User: The target is protease synthase and sporulation negative regulatory protein PAI 1 from Fructilactobacillus sanfranciscensis: MVTQLEQSNCAFYFIMKDGNTAGYTKLNFAEAQTETYDGESVEIEKLYVLPAFKRQGLGRKLLEFAEETAKQDHAEYLWLGVWSDNDKALAFYHEIGFKQTTTHTFNLGDDPQTDFVMVKKLQK

The starting design is a 64-residue minibinder: SPPLYIVIVSFTSNVSPATLARIVKEMRFIMSEDLYRELRRRYDAARSKEEAARVLLSLLDRLR

The predicted pose of the binder on its target:
């Protein structure tokens, strides 16, 4: 936490609808990203839409915002991790142009979890 | 038509005090009761907008 608070290369973005917080995304840039890859990239670390605001296209709007933000930062791609058992999220990201490229494992105590890394190549 | 917009919360953002207060109030719908209580306590004790924004940012990282 302290390391991220001292870095200017991450931010939370809230999507507001009718005066209410409807969802958010956390974007990480440069050295604030949780993985290192060749080329310039932006990480979507968190993306969430509150239940009362689901099925209104707000998740897609947050992703479009993240994509535009990454393009303005001159990134070559946008990437995120999806838990390997989250078939709904995997299908959603595939529909909007993300492709699975690799996996990584993280531990929840002694219980390893597998994330798929999904990448969308950005056009200039 | 109702406004749809995006607000930035970061060390480099210049979020207005009014916007920050609104975001903090709305966290009651996002955060668990315990997390929101901690947010309110630390936010209300903050001595500057910058400190208040750092409090919010630090607790936001504990969201899903």
């Amino acid at each position: 936490m302290v390391t991220q608070l001292e870095q200017s290369n991450c931010a939370f973005y809230f999507i507001m609808k009718d005066g209410n917080t409807a969802g958010y995304t956390k974007l990480n840039f440069a050295e604030a990203q949780t993985e290192t890859y060749d080329g310039e990239s932006v990480e979507i670390e968190k993306l969430y839409v509150l239940p009362a605001f689901k099925r209104q296209g707000l998740g897609r709007k947050l992703l479009e915002f993240a994509e535009e933000t990454a393009k303005q930062d001159h990134a070559e791609y946008l990437w995120l991790g999806v838990w390997s058992d989250n078939d709904k999220a995997l299908a959603f990201y595939h529909e909007i142009g993300f492709k699975q490229t690799t996996t990584h494992t993280f531990n929840l105590g002694d219980d390893p979890q597998t994330d798929f890394v999904m990448v969308k190549k950005l056009q200039k | 038509s109702p406004p749809l917009y995006i607000v930035i919360v970061s060390f480099t953002s210049n979020v207005s005090p009014a916007t920050l207060a609104r975001i903090v109030k709305e966290m009651r719908f996002i955060m668990s009761e315990d997390l929101y209580r901690e947010l309110r306590r630390r936010y209300d004790a903050a001595r500057s907008k910058e400190e208040a924004a750092r409090v919010l940012l630090s607790l936001l990282d504990r969201l899903r």

Where does it sit?

Model: The binder's first strand pairs with a target strand through backbone hydrogen bonds to target F12, F14 and M16. Its first helix lies against target F14, T21 and L50, while its third helix and tail reach target F12, Y24, K26 and K46, among others. Every structure, gain, loss and unchanged result here is computed rather than measured.

User: Call the best design so far the template. How does a candidate with the binder replacements M27T and L60Y compare?

Model: It is a far poorer predicted binder. In the template, M27 in the first helix touches target F14, and L60 in the third rests against target F12 and F14. The candidate cannot be placed reliably, so there are no new contacts to explain the loss.

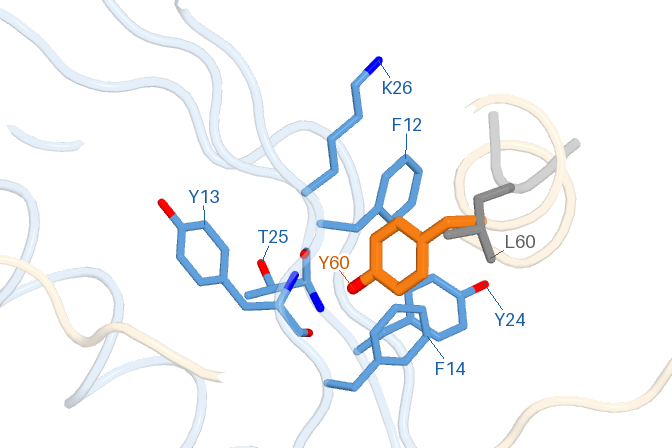
L60Y is laid onto the earlier design's pose near target F12, F14 and Y24, with the old side chain gray, the new one orange and target residues blue. Only one of the repeated predictions is pictured each time, with dashes for its possible hydrogen bonds; the discussion ignores those that don't recur across predictions.

User: What about V9H with L60F?

Model: Computed binding goes down sharply. Binder V9 normally makes a backbone hydrogen bond with target F12 and, like binder L60, touches target F14. Larger rings may crowd this shared aromatic patch, but with no dependable model of the complex, that remains an inference.

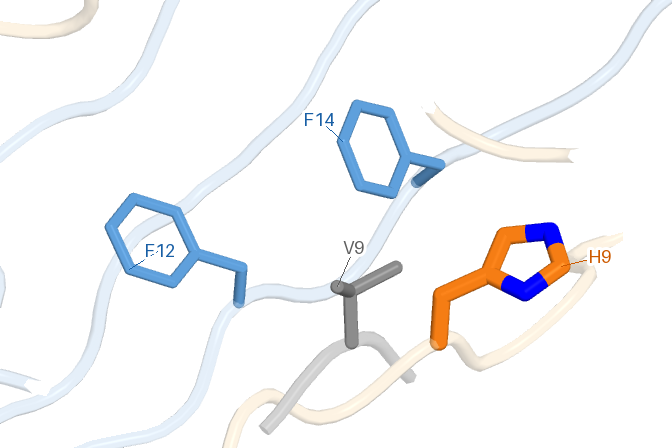
V9H is shown with target F12 and F14.

User: And F11N with N14D?

Model: This candidate is a far better predicted binder and becomes the template. Both replacements lie in a binder loop. F11 gives up its contact with target L5, and neither new residue touches the target consistently. Elsewhere, binder S10 and R22 gain hydrogen bonds to the backbone of target F12 and G19, respectively, while the tail releases target Y24. A more polar loop may help the binder settle, though the local contacts don't explain the gain.

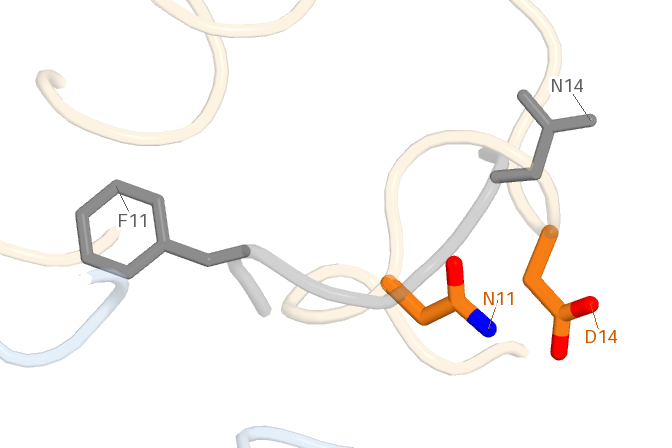
F11N and N14D are shown with the old binder laid onto the new pose and no target residue close enough to draw.

User: What do S10V and I30W do?

Model: They are predicted to weaken binding greatly. In the first helix, W30 keeps the contacts of I30 with target Y24, Y48 and L50 and spreads over target T21, A22 and G23. In the loop, V10 touches target F14 instead of A11. The binder shifts, its P3 losing a hydrogen bond to target D18 and its L4 leaving target I15 and K61. Those losses may outweigh the added contacts.

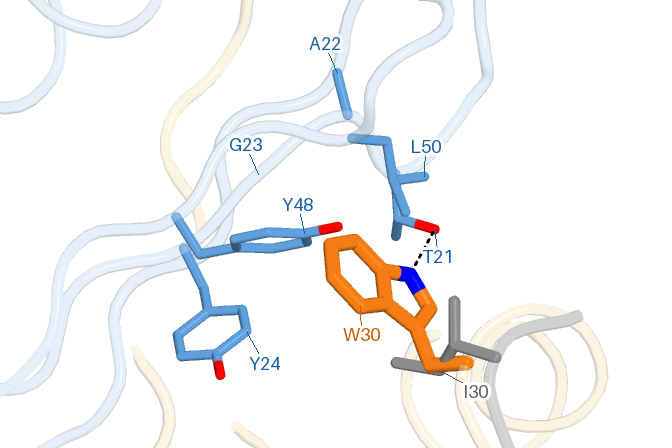
I30W is shown near target T21, Y24, Y48 and L50, with the old binder laid onto the new pose.

User: How do V7L and I8R fare?

Model: The pair is favored by the calculation and joins N11 and D14 in the template. Both sit on the binder strand. L7 keeps the backbone bond to target F14 and the contact with target M16, but no longer leans on F14. R8 touches target A11 as well as Y13, plausibly using its long hydrocarbon stem. Binder S10 loses its hold on target A11 and F12. Neither replacement can be credited alone.

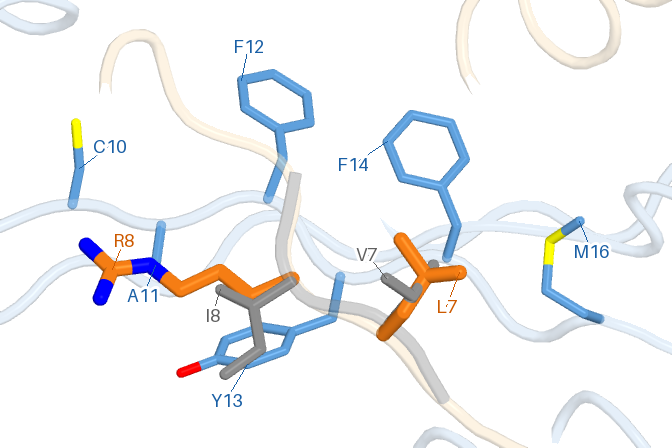
V7L and I8R are shown beside target A11, Y13, F14 and M16.

User: What happens with I23W and R64I?

Model: Computed binding falls steeply. W23 in the first helix meets target F14, as I23 does, while the tail residue trades contact with target F106 for a backbone hydrogen bond to target Y24. Binder L57 and L60 lose target F12 and Y24, respectively, suggesting that the third helix sits less snugly.

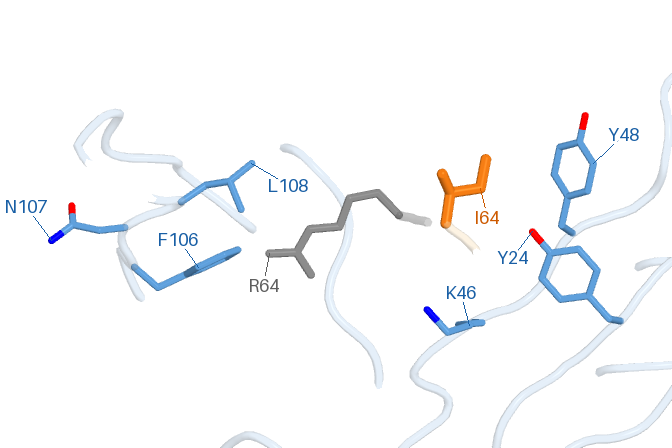
R64I is shown with target Y24, K46, Y48 and F106.

User: And Y5P with I23V?

Model: These are expected to hurt a great deal. On the strand, P5 keeps a backbone bond and contact with target M16, and binder V23 touches target M16 as well as F14. However, binder P3 loses its bond to target D18. Proline restricts the backbone and lacks an amide hydrogen, so it may distort the start of the strand, although V23 could contribute too.

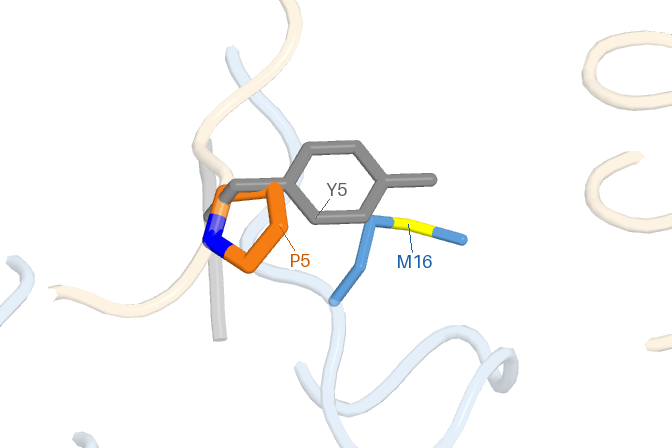
Y5P is shown next to target M16.

User: What about P3V and F29V?

Model: Predicted binding is about the same, so the template stays. Binder V3 retains the loop's hydrogen bond to target D18, which uses only backbone atoms. In the first helix, V29 touches target P51 where F29 touches target L50, exchanging one nonpolar contact for another.

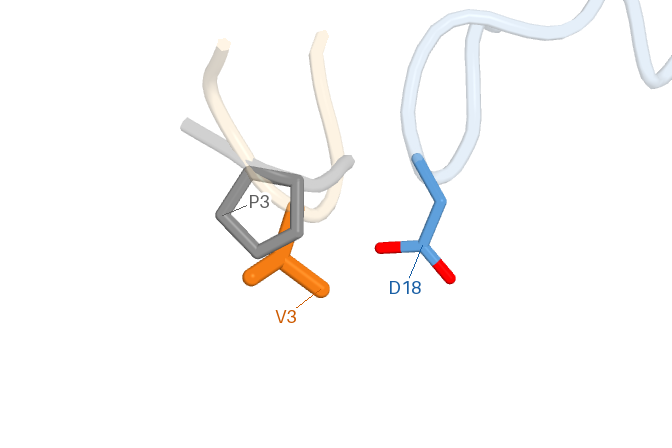
P3V is shown next to target D18.

User: How does a candidate with Y5R and I6L do?

Model: It is strongly disfavored by the calculation. Binder R5 keeps the backbone bond to target M16 but loses the tyrosine's packing there. Binder L6 still meets target I15 and F65 but not Y13, and binder L4 slips off target I15. Backbone pairing alone seems insufficient when the surrounding side chains fit less closely.

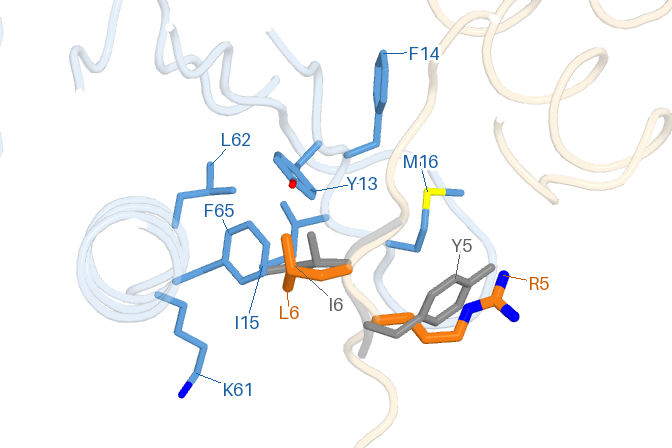
I6L and Y5R are shown with target Y13, I15, M16 and F65.

User: What do R22S and D61W give?

Model: They give a much poorer predicted binder. D61 in the third helix forms a salt bridge with target K26 and a backbone hydrogen bond to target K46. Uncharged W61 loses both, only grazing target Q4 and K26. In the first helix, S22 bonds to target T21 instead of G19, and binder E26 loses its own bonds to T21. Either disruption could matter.

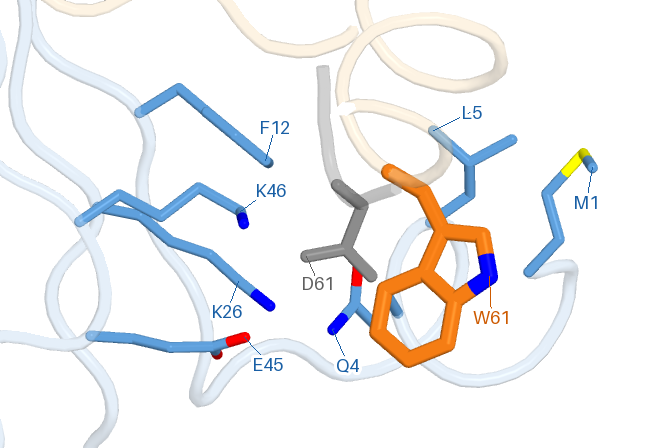
D61W is shown near target Q4, K26, E45 and K46.

User: And L7I with D61E?

Model: Computed binding goes down. Binder I7 makes the same contacts as L7. Binder E61 preserves the salt bridge to target K26 and the bond to target K46, and adds contact with target F12. Like aspartate, it lies near the negative charge of target E45. The contacts don't explain the decline.

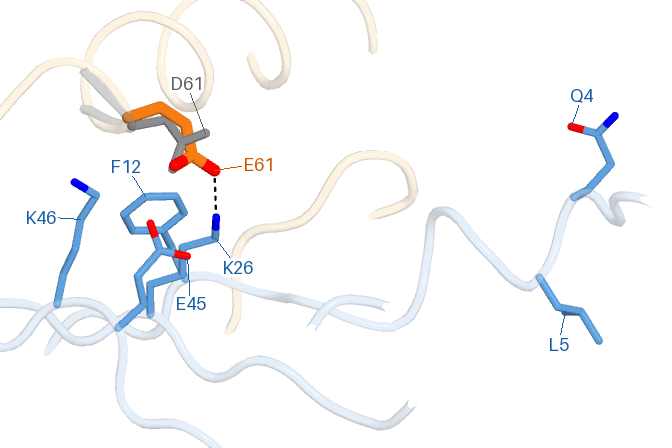
D61E is shown with target F12, K26, E45 and K46.

User: How about E26V and L60F?

Model: Together they are predicted to weaken binding substantially. In the first helix, V26 touches target T21 and L50 but cannot reproduce the glutamate's hydrogen bonds to T21. Binder F60 stays on target F12 and F14 while exchanging target Y24 for L5. Binder L7, R8 and L57 also lose contacts along the target strand, which would fit a bulky ring pushing its neighbors away, though its effect is not isolated.

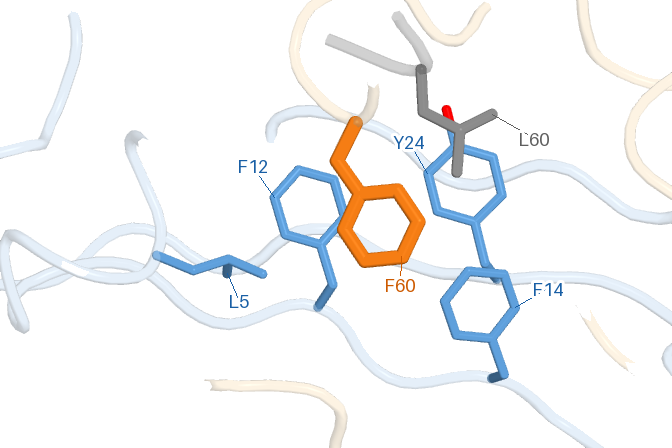
L60F is shown among target L5, F12, F14 and Y24.

User: What happens with R22K and R64P?

Model: Computed binding holds roughly level, and the template is kept. Binder K22 hydrogen-bonds to target N20 in place of the G19 backbone. Binder P64 leaves target F106 and just brushes target K46. Binder S10 regains target A11 and F12 while binder L7 loses target M16, so gains and losses may balance.

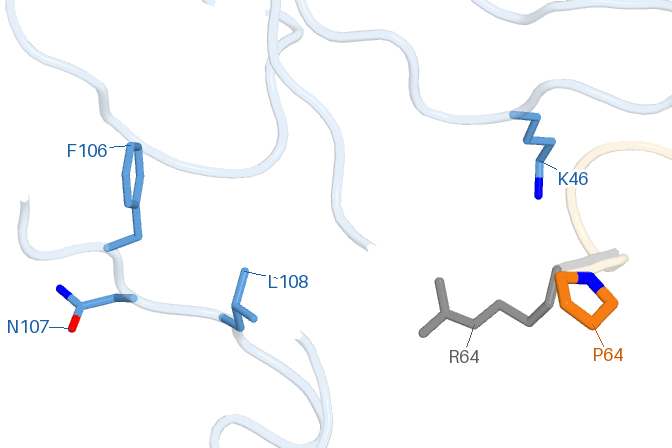
R64P is shown near target K46, F106 and L108.

User: And R22M with R64H?

Model: This pair is expected to hurt. Binder M22 rests against target G19 without the arginine's hydrogen bond, and binder H64 loses target F106, hardly reaching target K46. Since the K22 and P64 candidate also loses F106 without an overall cost, the missing hydrogen bond is a possible cause.

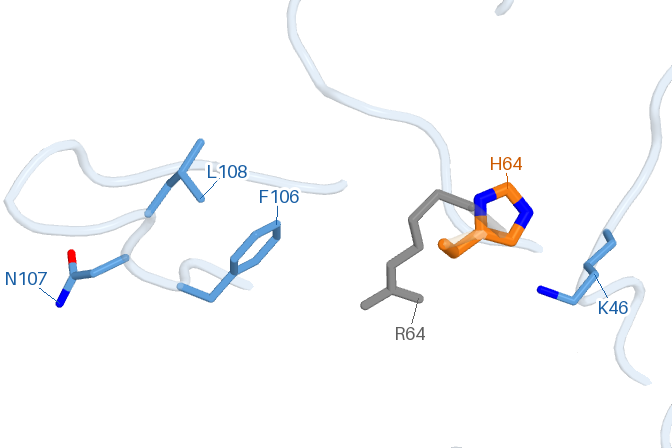
R64H is shown near target K46, F106 and L108.

User: What do L7K and E26F do?

Model: The calculation has no clear preference, so neither is carried forward. Binder K7 keeps its backbone bond to target F14 but loses target M16. Binder F26 gives up the hydrogen bonds to target T21 and spreads over target F14, T21 through Y24, and L50, while binder I30 leaves Y24 and L50. Broad aromatic contact may compensate for the lost polar bonds.

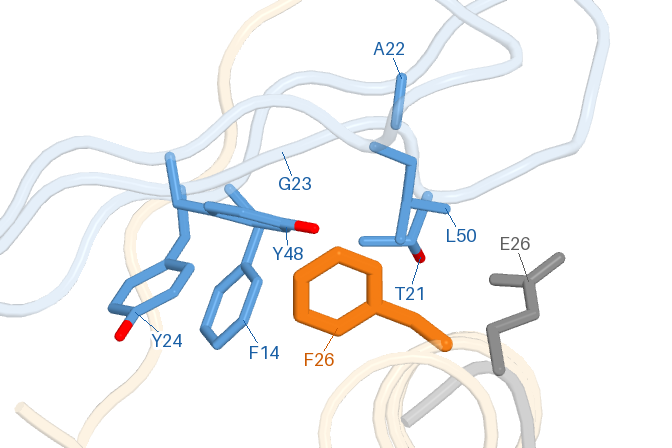
E26F is shown with target F14, T21, A22, G23, Y24 and L50.

User: How do Y5M and R22Q compare?

Model: The candidate is a poorer predicted binder. Binder M5 holds the backbone bond to target M16 without the ring's packing. Binder Q22 loses the bond to target G19 and only skims that region. As with Y5R, losing the side-chain contact with target M16 may be costly.

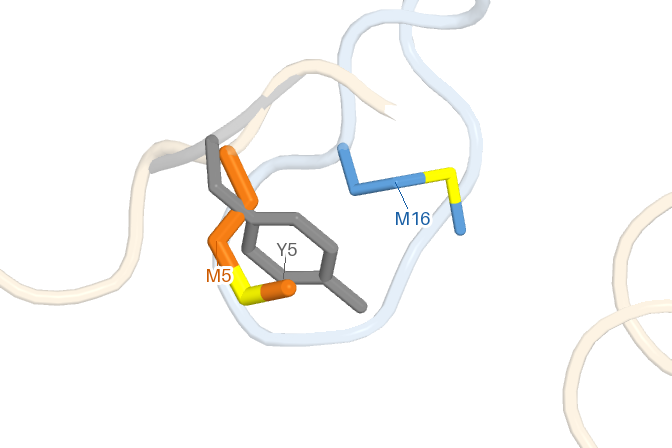
Y5M is shown next to target M16.

User: What about L7I with R22Q?

Model: Predicted binding is essentially unchanged, and the template stays. Binder I7 remains paired with target F14 but loses target M16. Here Q22 keeps the bond to target G19, and binder R54 gains a salt bridge with target E6. This hints that D61E and Y5M drive the declines when paired with these replacements, although the contacts vary with the partner.

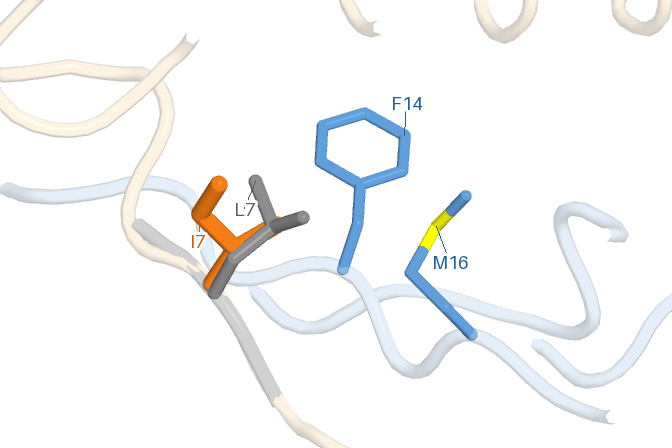
L7I is shown with target F14 and M16.

User: And V9W with I23K?

Model: The calculation disfavors them heavily. Binder W9 keeps its backbone bond and touches target F12 as well as F14. Binder K23 stays against target F14 and adds a hydrogen bond to target T21. Meanwhile, binder L7 and R8 lose target M16 and A11, respectively. Extra bulk, a charge beside a nonpolar ring, or both may be responsible.

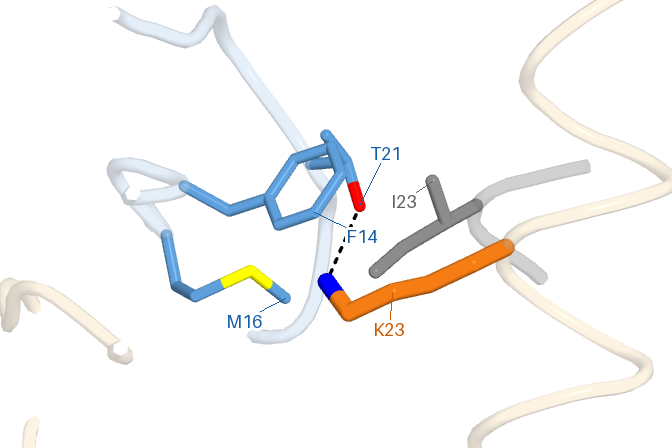
I23K is shown with target F14, M16 and T21.

User: What happens with S58N and L60H?

Model: Computed binding drops a long way. In the template's third helix, S58 has no lasting target contact, whereas L60 nestles among target F12, F14 and Y24. A polar histidine plausibly suits that patch poorly, but the candidate's placement is too uncertain to confirm it.

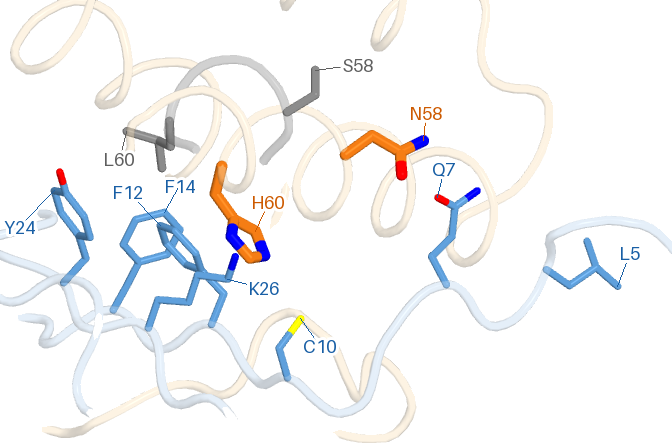
L60H and S58N are shown near target L5, F12, F14 and Y24.

User: Which design ranks highest overall?

Model: The template carrying V7L, I8R, F11N and N14D does, and it is a far better predicted binder than the start. Its sequence is: SPPLYILRVSNTSDVSPATLARIVKEMRFIMSEDLYRELRRRYDAARSKEEAARVLLSLLDRLR

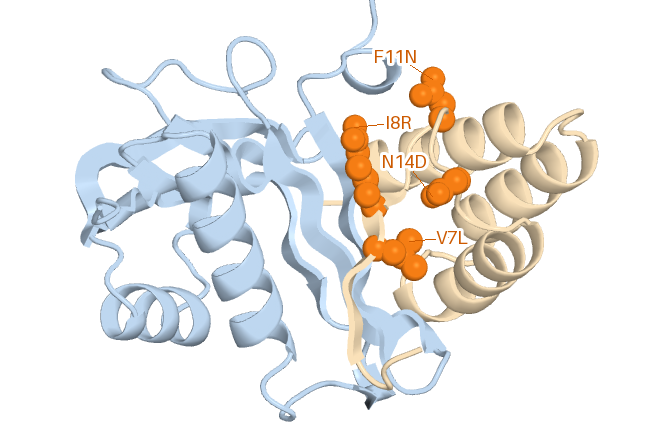
The whole final complex is shown with the target pale blue, the binder pale orange and the side chains that differ from the start as orange spheres.

User: What does this target want from a binder?

Model: The predictions favor a binder strand paired with target F12, F14 and M16, supported by close nonpolar contacts from binder L4, Y5, I6 and V9. They prefer L7 with R8 on that strand, and polar N11 with D14 in the following loop. Because the replacements come in pairs, preferences at single positions are inferences.

On the helices, they favor medium aliphatic side chains, binder I23 and L60, against the aromatic patch around target F14, and a short acid, binder D61, facing target K26. Binder position 22 seems to prefer a long hydrogen-bond donor, and position 26 either a glutamate bonding to target T21 or a broad ring. Binder positions 3, 7, 29 and 64 tolerate some variety.

The predictions argue against rings at binder position 60, extra bulk at 9, 23 or 30, a charge at 23, and giving up Y5 or D61. Added contacts are no advantage in these models when they come at the expense of the strand's fit.